# Fitting an antibody to a MarR-family regulator

A surface that mixes exposed hydrophobic groups with charges of both signs poses a double problem: a binder must cover the former while compensating any charge it removes from water. Here that surface is a largely helical site on a DNA-binding transcriptional regulator of the MarR family, and the binder is an antibody Fv.

Target: MELHDCMNFLLSVSQNKVFKHFSKLLQEYKLTPAQYGVLNCLWQDGALSPKQIGALLHLEAPTVSGILDRMQKADLIERSIDENSRRNVWVIPTEKANAMKDPIEKVTQQLNTVVLKDLADDETLVLKKALTTIITSDFHEDV

Starting design: VH: QVQLVQSGAEVKKPGSSVKVSCKASGGTYIIYEISWVRQAPGQGLEWMGGIDLLDGKTNYAQKFQGRVTITADESSAYMELSSLRSEDTAVYYCATDDGFYYLGYFDYWGQGTLVTVSS VL: DIQMTQSPSTLSASVGDRVTITCRASQNISDELAWYQQKPGKAPNLLIYKASILHTGVPSRFSGSGSGTEFTLTISSLQPDDLATYYCQQYYSYYTFGQGTKVEVK

Here is the predicted structure of the unmutated complex.
């Protein structure tokens, strides 16, 4: 199989290119793409637990915990712990984070404009549908 | 995956300065932070300071405040230590995390740069 | 700066022994503690992060535990390749290393 037919290659190079561009656009807000993902979840859904954030972002618990630790130190989120259970933690965005919501929405629109500029509208629609299908597909092998 | 490549060994006289470079290469992710850690012969690891590559903010260990200056460009960091003394003889490492999630522990280390301070 | 204190400073053990190294923080650092292994002339290697999560490729004989101010690295059955110096490191507020624990042959 040639590399240009390998889905892992196509997705990895594409993801890296998009990630680097998004990171650069987010630099003036001192925000990483992963931190944006957390804030987007909170802006869309309100307060969420770390487990709910992990499910939405397709991330493992240690990774989510690490991202949230960094975000709390940066005053982007607050965590509250249920007094009856250490597992019931609620995450909310701070006023600092909420002040970024509108500017960040414009940055994400700019990112999509750049990323999709050489695709026809029908190609863009098919691409989004295909990627969503792959994300929700169960990658099991008969073993 | 990510490689951190440091500048070569240096021999310096007391009272002078040294500047060590650290260049990130390879890997598919962005480096968000570079830290500098030193180790004198037969001694433990000491974190000296670091730079956040997102905003250029530096933080220094109290022991090195006033003598260390850390700077960076897009993929490289530089550590300058001034007013060198013989006790600054050490291997100097740069280190970073995986670069994708920015989690704070040091997953990748440079090869180390030996700085020798002698008369 | 958060102070990290390791014990013991040196540990003599035989191949096959269970080895325990402790690390204590001067304040609560939650679970933001990493463990590193360093062999002479080499850069440190990450073993454990988040106090208890093994880094990719680390043998299962290594384990970590603890939260708050007290942390433990355990090697369930010491191998010759495990003879090294081990460092804990907090990453709760910037970074601080423990002074190290050298594991030697008894």
């Amino acid at each position: 199989m040639e590399l240009h037919d390998c889905m892992n290659f196509l997705l990895s190079v594409s993801q890296n290119k998009v990630f680097k561009h998004f990171s650069k656009l987010l630099q003036e807000y001192k925000l990483t793409p992963a931190q944006y993902g957390v804030l987007n979840c909170l802006w869309q859904d309100g307060a969420l637990s770390p487990k709910q954030i992990g499910a939405l972002l397709h991330l493992e618990a240690p990774t989510v915990s690490g991202i949230l630790d960094r975000m709390q130190k940066a005053d982007l989120i607050e965590r509250s712990i249920d007094e009856n259970s250490r597992r019931n933690v609620w995450v909310i965005p701070t006023e600092k984070a909420n002040a970024m919501k509108d500017p960040i929405e414009k940055v994400t629109q700019q990112l999509n404009t750049v990323v999709l500029k050489d695709l026809a509208d029908d190609e863009t629609l098919v691409l989004k549908k295909a990627l969503t299908t792959i994300i929700t597909s169960d990658f099991h092998e008969d073993v | 995956q990510v490689q951190l490549v440091q500048s070569g060994a240096e021999v310096k006289k007391p009272g002078s300065s040294v500047k060590v470079s650290c260049k990130a290469s390879g890997g598919t992710y962005i480096i968000y932070e570079i830290s500098w850690v030193r180790q004198a012969p037969g001694q433990g690891l000491e974190w000296m300071g670091g730079i956040d590559l997102l905003d250029g903010k530096t933080n220094y260990a109290q022991k090195f405040q006033g003598r260390v200056t850390i700077t960076a460009d897009e993929s490289s960091a530089y550590m300058e230590l001034s007013s060198l003394r013989s006790e600054d003889t050490a291997v100097y490492y740069c280190a970073t995390d995986d670069g994708f999630y920015y989690l704070g522990y040091f997953d990748y280390w440079g090869q180390g740069t030996l700085v020798t301070v002698s008369s | 700066d958060i102070q990290m204190t390791q014990s013991p400073s040196t540990l003599s053990a035989s191949v096959g022994d269970r080895v325990t190294i402790t690390c204590r923080a001067s304040q609560n650092i939650s679970d933001e503690l990493a463990w590193y292994q360093q062999k002479p002339g080499k850069a440190p290697n990450l073993l454990i992060y988040k106090a208890s999560i093994l880094h990719t490729g680390v043998p299962s004989r290594f384990s970590g535990s603890g939260s708050g101010t007290e942390f433990t690295l355990t090697i369930s059955s010491l191998q010759p390749d495990d003879l090294a110096t081990y460092y804990c490191q907090q990453y709760y507020s910037y970074y601080t290393f423990g002074q190290g624990t050298k594991v030697e042959v008894k």

Binder residues are labelled VH or VL, and unlabelled residues belong to the target. Numbering runs sequentially along each chain, without an antibody numbering scheme. All structures and outcomes are computed, and none has been checked by experiment.

## The loops around Arg70 and Gln27

Trial 1 combines VH p.Tyr29Met + VH p.Tyr102Leu + VL p.Asp31Tyr. VH Tyr29 grazes Gln15, Asn16 and Phe19, VH Tyr102 packs against and hydrogen-bonds to Arg70, and VL Asp31 lies near the like-charged Asp69. Predicted affinity falls sharply relative to the starting design, and no reliable binding geometry emerges. Losing the tyrosine's hold on Arg70 is a plausible cause, but the three effects cannot be separated.

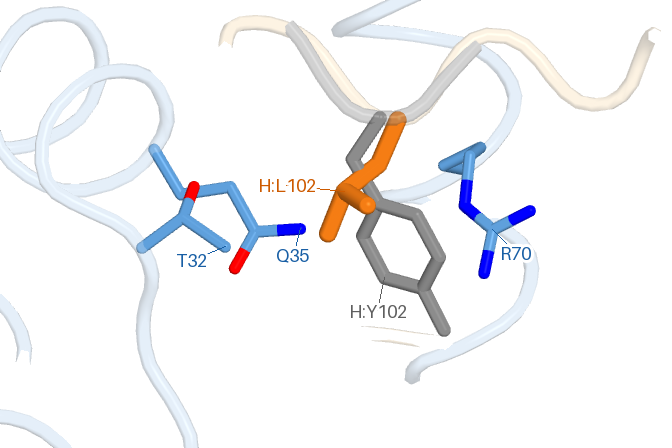
VH p.Tyr102Leu beside Thr32, Gln35 and Arg70, with the old side chain gray, the new one orange and target residues blue. Throughout, dashed lines are the polar contacts of just the one model drawn; the description keeps to bonds found in a majority of the models.

Trial 2 makes VL p.Tyr95Asn, replacing a CDR-L3 ring that only brushes Arg70. The modelled interface deteriorates badly, leaving the binder's placement uncertain. So slight a contact does not explain this; the ring may support neighbouring loops.

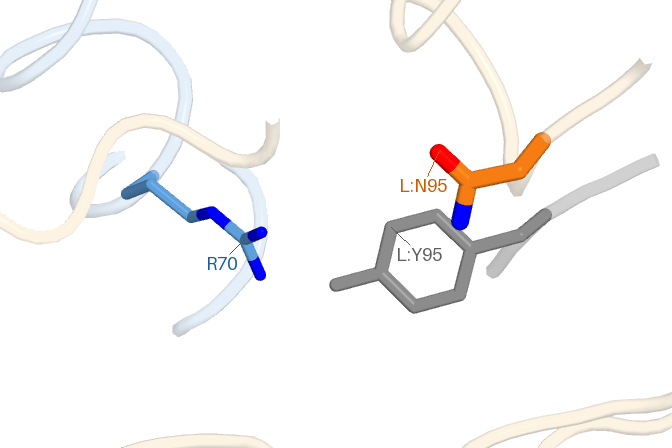
VL p.Tyr95Asn near Arg70.

Trial 3 brings together VH p.Tyr29Leu + VH p.Leu54Asn + VH p.Gly99Ser. VH Tyr29 and VH Gly99 both skim Phe19, while the backbone of VH Leu54 hydrogen-bonds to Gln27. Predicted affinity falls steeply, with no dependable model of the complex. Both trials that remove the VH Tyr29 ring fare poorly, but neither isolates it.

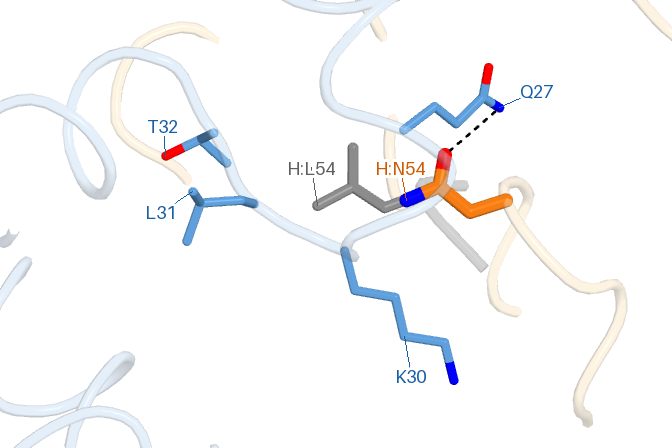
VH p.Leu54Asn with Gln27, Lys30, Leu31 and Thr32.

## The patches at Asp69, Lys30 and Pro62

In trial 4, VL p.Lys50Tyr replaces a CDR-L2 lysine that forms a salt bridge with Asp69 and a hydrogen bond with Ser65. The modelled interface deteriorates severely, and the binder finds no convincing position. Tyrosine cannot supply the positive charge, which probably matters all the more because VL Asp31 and VL Glu32 also crowd Asp69.

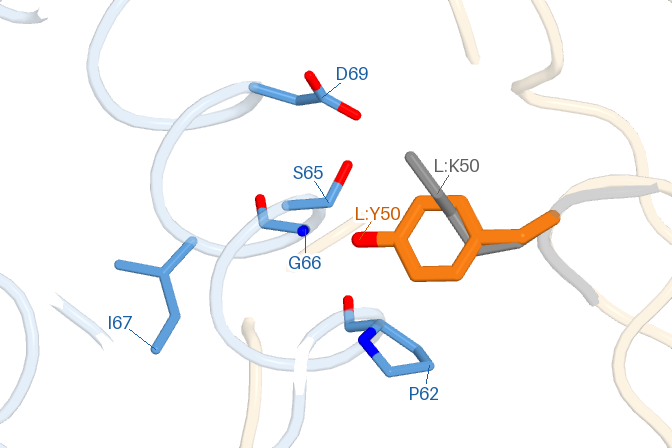
VL p.Lys50Tyr, laid onto the earlier design's pose, with Pro62, Ser65, Gly66 and Asp69.

Trial 5 tests VH p.Leu54Glu alone, at the CDR-H2 position whose backbone bonds to Gln27. A large fall in predicted affinity follows, and the docking becomes unreliable. Although nearby Lys30 might seem a natural partner, a carboxylate next to VH Asp55 may be repelled or costly to strip of water.

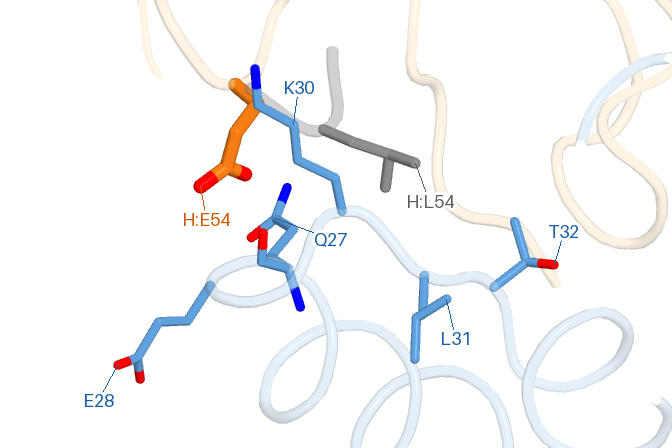
VH p.Leu54Glu among Gln27, Glu28, Lys30, Leu31 and Thr32.

Trial 6, VL p.Tyr49Val, shrinks a framework residue in faint contact with Pro62. Predicted affinity falls, less drastically, and again no trustworthy geometry results. Valine is probably too short to reach the proline.

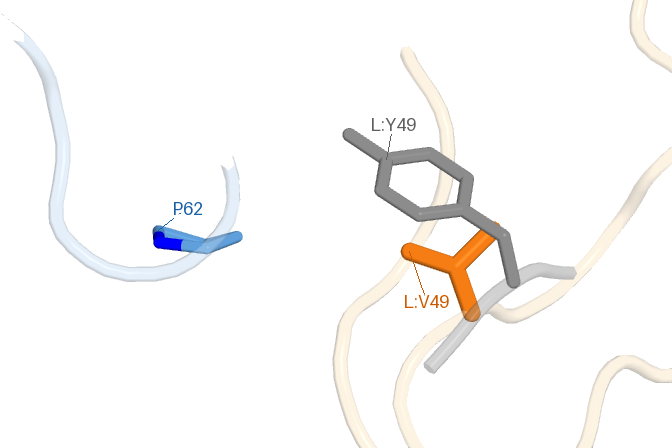
VL p.Tyr49Val near Pro62.

Trial 7 introduces VL p.Glu32Asn. This CDR-L1 glutamate rests against the like-charged Asp69 but also forms a salt bridge with Lys73. The modelled interface deteriorates greatly, with no well-defined arrangement of the partners. The attraction to Lys73 apparently outweighs the repulsion, so a like-charge contact should be judged together with its surroundings.

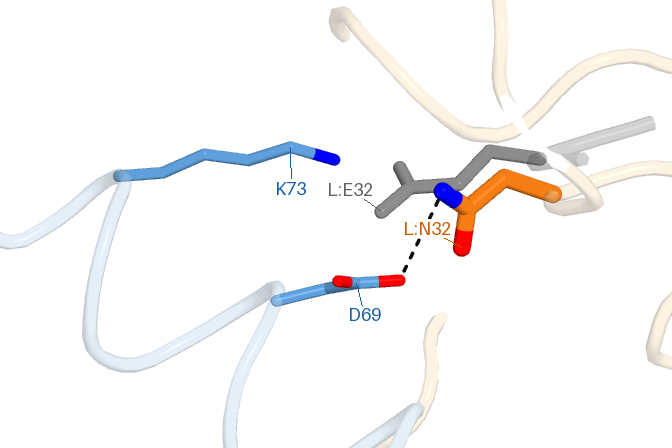
VL p.Glu32Asn with Asp69 and Lys73.

With VH p.Leu54His, trial 8 revisits the leucine whose backbone meets Gln27. Predicted affinity is essentially unchanged, and the starting design remains the running best. Histidine lies against Gln27 and Lys30, without the backbone bond. Given the glutamate result, this position seems to accept a bulky, mostly neutral side chain more readily than an acid.

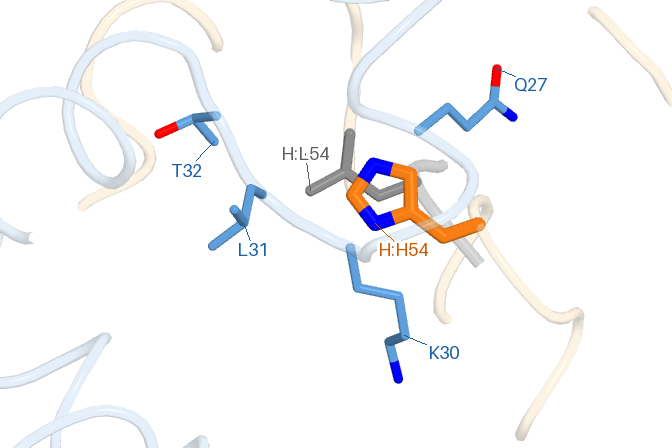
VH p.Leu54His with Gln27, Lys30, Leu31 and Thr32.

Trial 9 trims one carbon with VL p.Ile53Val, where isoleucine sits against Pro62. The modelled interface improves, making this the running best. Valine keeps the Pro62 contact, while elsewhere VH Asp55 loses its salt bridge to Lys30. These contacts do not account for the gain, though a smaller side chain may let the loop settle more comfortably.

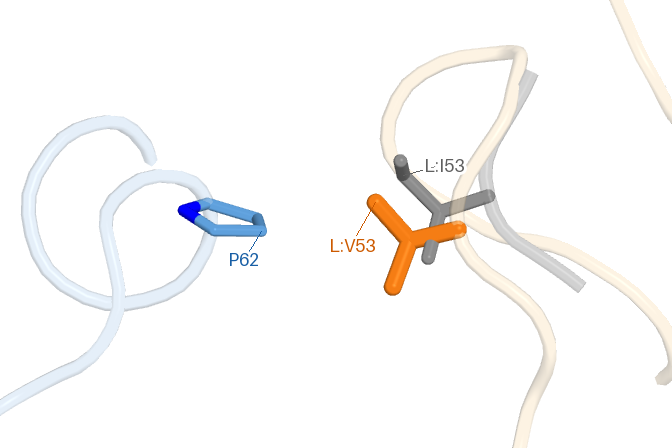
VL p.Ile53Val beside Pro62.

## The rim of VL

Trial 10 repeats VL p.Tyr95Asn, now alongside VL Val53, again removing a ring that grazes Arg70. Predicted affinity falls far below the running best, and the binder's position is unresolved. The same result in two backgrounds strengthens the inference that this tyrosine has a structural role.

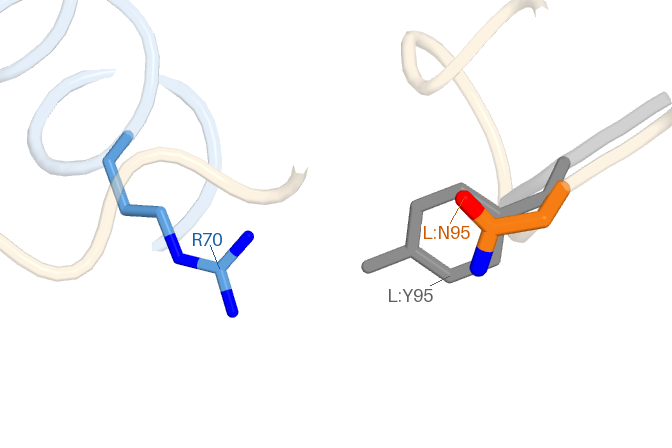
VL p.Tyr95Asn and Arg70.

Trial 11 makes VL p.Tyr49Trp, at a tyrosine that has no consistent target contact in the running best. Predicted affinity rises, and the mutation is carried forward. Tryptophan now lies against Pro62. Proline rings stack well on aromatic faces, and the order of valine, tyrosine and tryptophan suggests that reach and ring area count here.

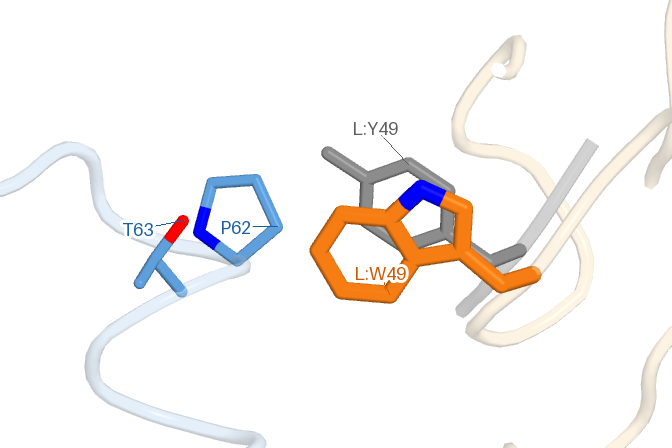
VL p.Tyr49Trp with Pro62 and Thr63.

## CDR-H3, from Phe19 to Lys73

Trial 12, VH p.Phe100Trp, enlarges a ring that packs against Phe19. The modelled interface deteriorates, so the mutation is dropped. Tryptophan touches both Phe19 and Gln15, and VL Lys50 gains contact with Pro62, but VH Tyr101 loses contact with Ala34. The broad ring may nudge the loop; added contacts alone do not ensure a better fit.

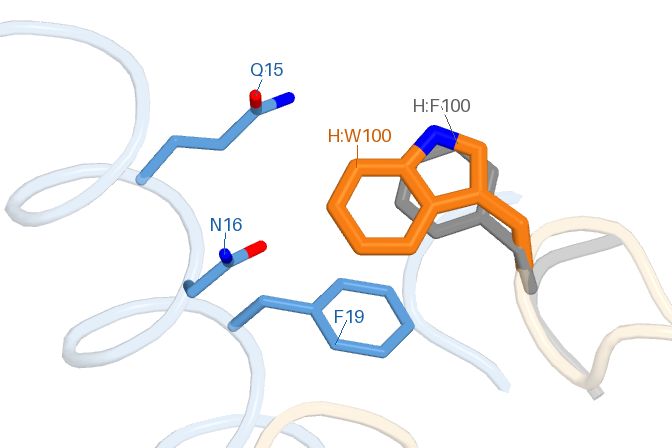
VH p.Phe100Trp with Gln15, Asn16 and Phe19.

In trial 13, VH p.Gly104Glu adds a side chain where glycine scarcely meets Arg70. Predicted affinity holds about level, and the running best stands. Glutamate lies along Arg70 and Lys73, forming a salt bridge with the latter, and the backbones of VH Tyr102 and VH Leu103 gain hydrogen bonds to Arg70. Repulsion from nearby Asp69 may offset these gains, and VH Tyr101 again loses Ala34.

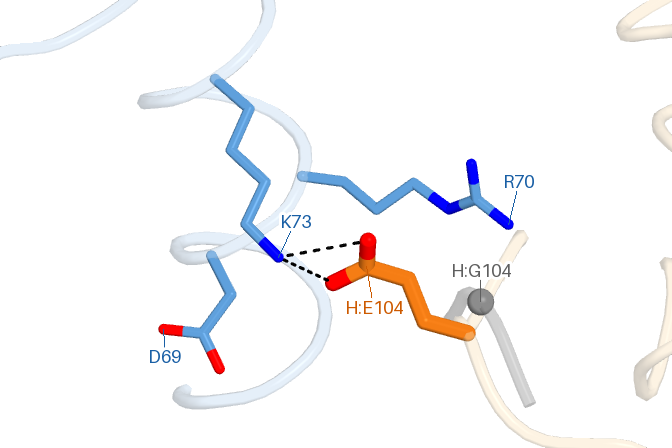
VH p.Gly104Glu with Asp69, Arg70 and Lys73.

Trial 14 combines VH p.Phe100Arg + VH p.Gly104Glu + VL p.Tyr94Asn. The phenylalanine rests on Phe19, the glycine brushes Arg70, and the tyrosine has no lasting target contact. The modelled interface improves, and all three are kept. VH Glu104 repeats its contacts, and both backbone bonds to Arg70 reappear. VH Arg100 only skims Phe19 and Ala34, while VL Asn94 makes no stable contact. VH Tyr102 loses its side-chain bond to Arg70, and VH Tyr101 loses Ala34. Since glutamate alone makes little difference, the gain presumably needs at least one of the other mutations, but neither is isolated.

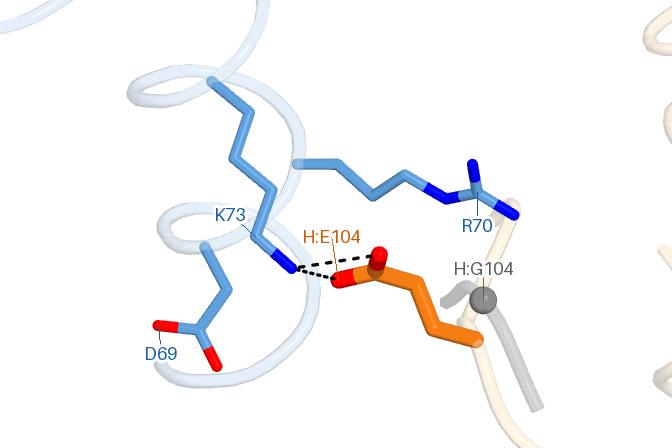
VH p.Gly104Glu, from the combination, with Asp69, Arg70 and Lys73.

## The whole interface

The best design carries VH p.Phe100Arg + VH p.Gly104Glu + VL p.Tyr49Trp + VL p.Ile53Val + VL p.Tyr94Asn. Its interface is confidently modelled, and its predicted affinity is far above the starting design's.

Final design: VH: QVQLVQSGAEVKKPGSSVKVSCKASGGTYIIYEISWVRQAPGQGLEWMGGIDLLDGKTNYAQKFQGRVTITADESSAYMELSSLRSEDTAVYYCATDDGRYYLEYFDYWGQGTLVTVSS VL: DIQMTQSPSTLSASVGDRVTITCRASQNISDELAWYQQKPGKAPNLLIWKASVLHTGVPSRFSGSGSGTEFTLTISSLQPDDLATYYCQQYYSNYTFGQGTKVEVK

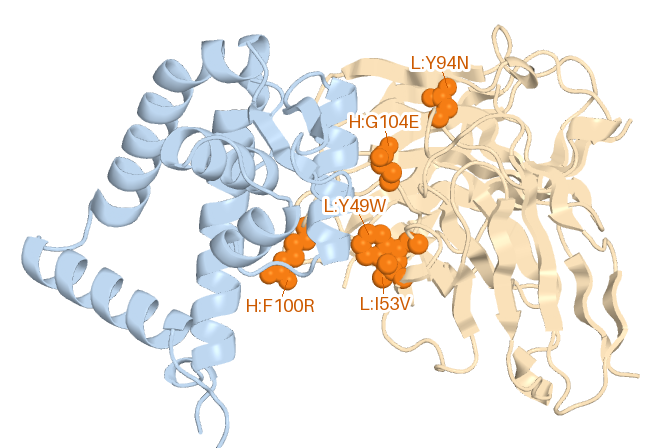
The whole final complex, with the target pale blue, the binder pale orange and side chains that differ from the start as orange spheres.

The predictions favor matching charges individually: lysine at VL 50 for Asp69, and glutamate at VL 32 for Lys73. Arg70 is held by VH Glu33, VH Asp52 and the CDR-H3 backbone, although adding another acid alone brings no clear gain.

They also favor nonpolar cover, with a large aromatic at VL 49 and a compact valine at VL 53 over Pro62. VH Tyr29 and VH Ile30 cover Phe19, while VH Tyr101 and VH Leu103 cover Ile67, though none of these four is tested singly. VH 54 suits leucine or histidine, and VL 95 is best left as tyrosine. The changes to avoid are removing the charge at VL 32 or VL 50, shrinking VL 49 or VL 95, and placing an acid at VH 54 or tryptophan at VH 100.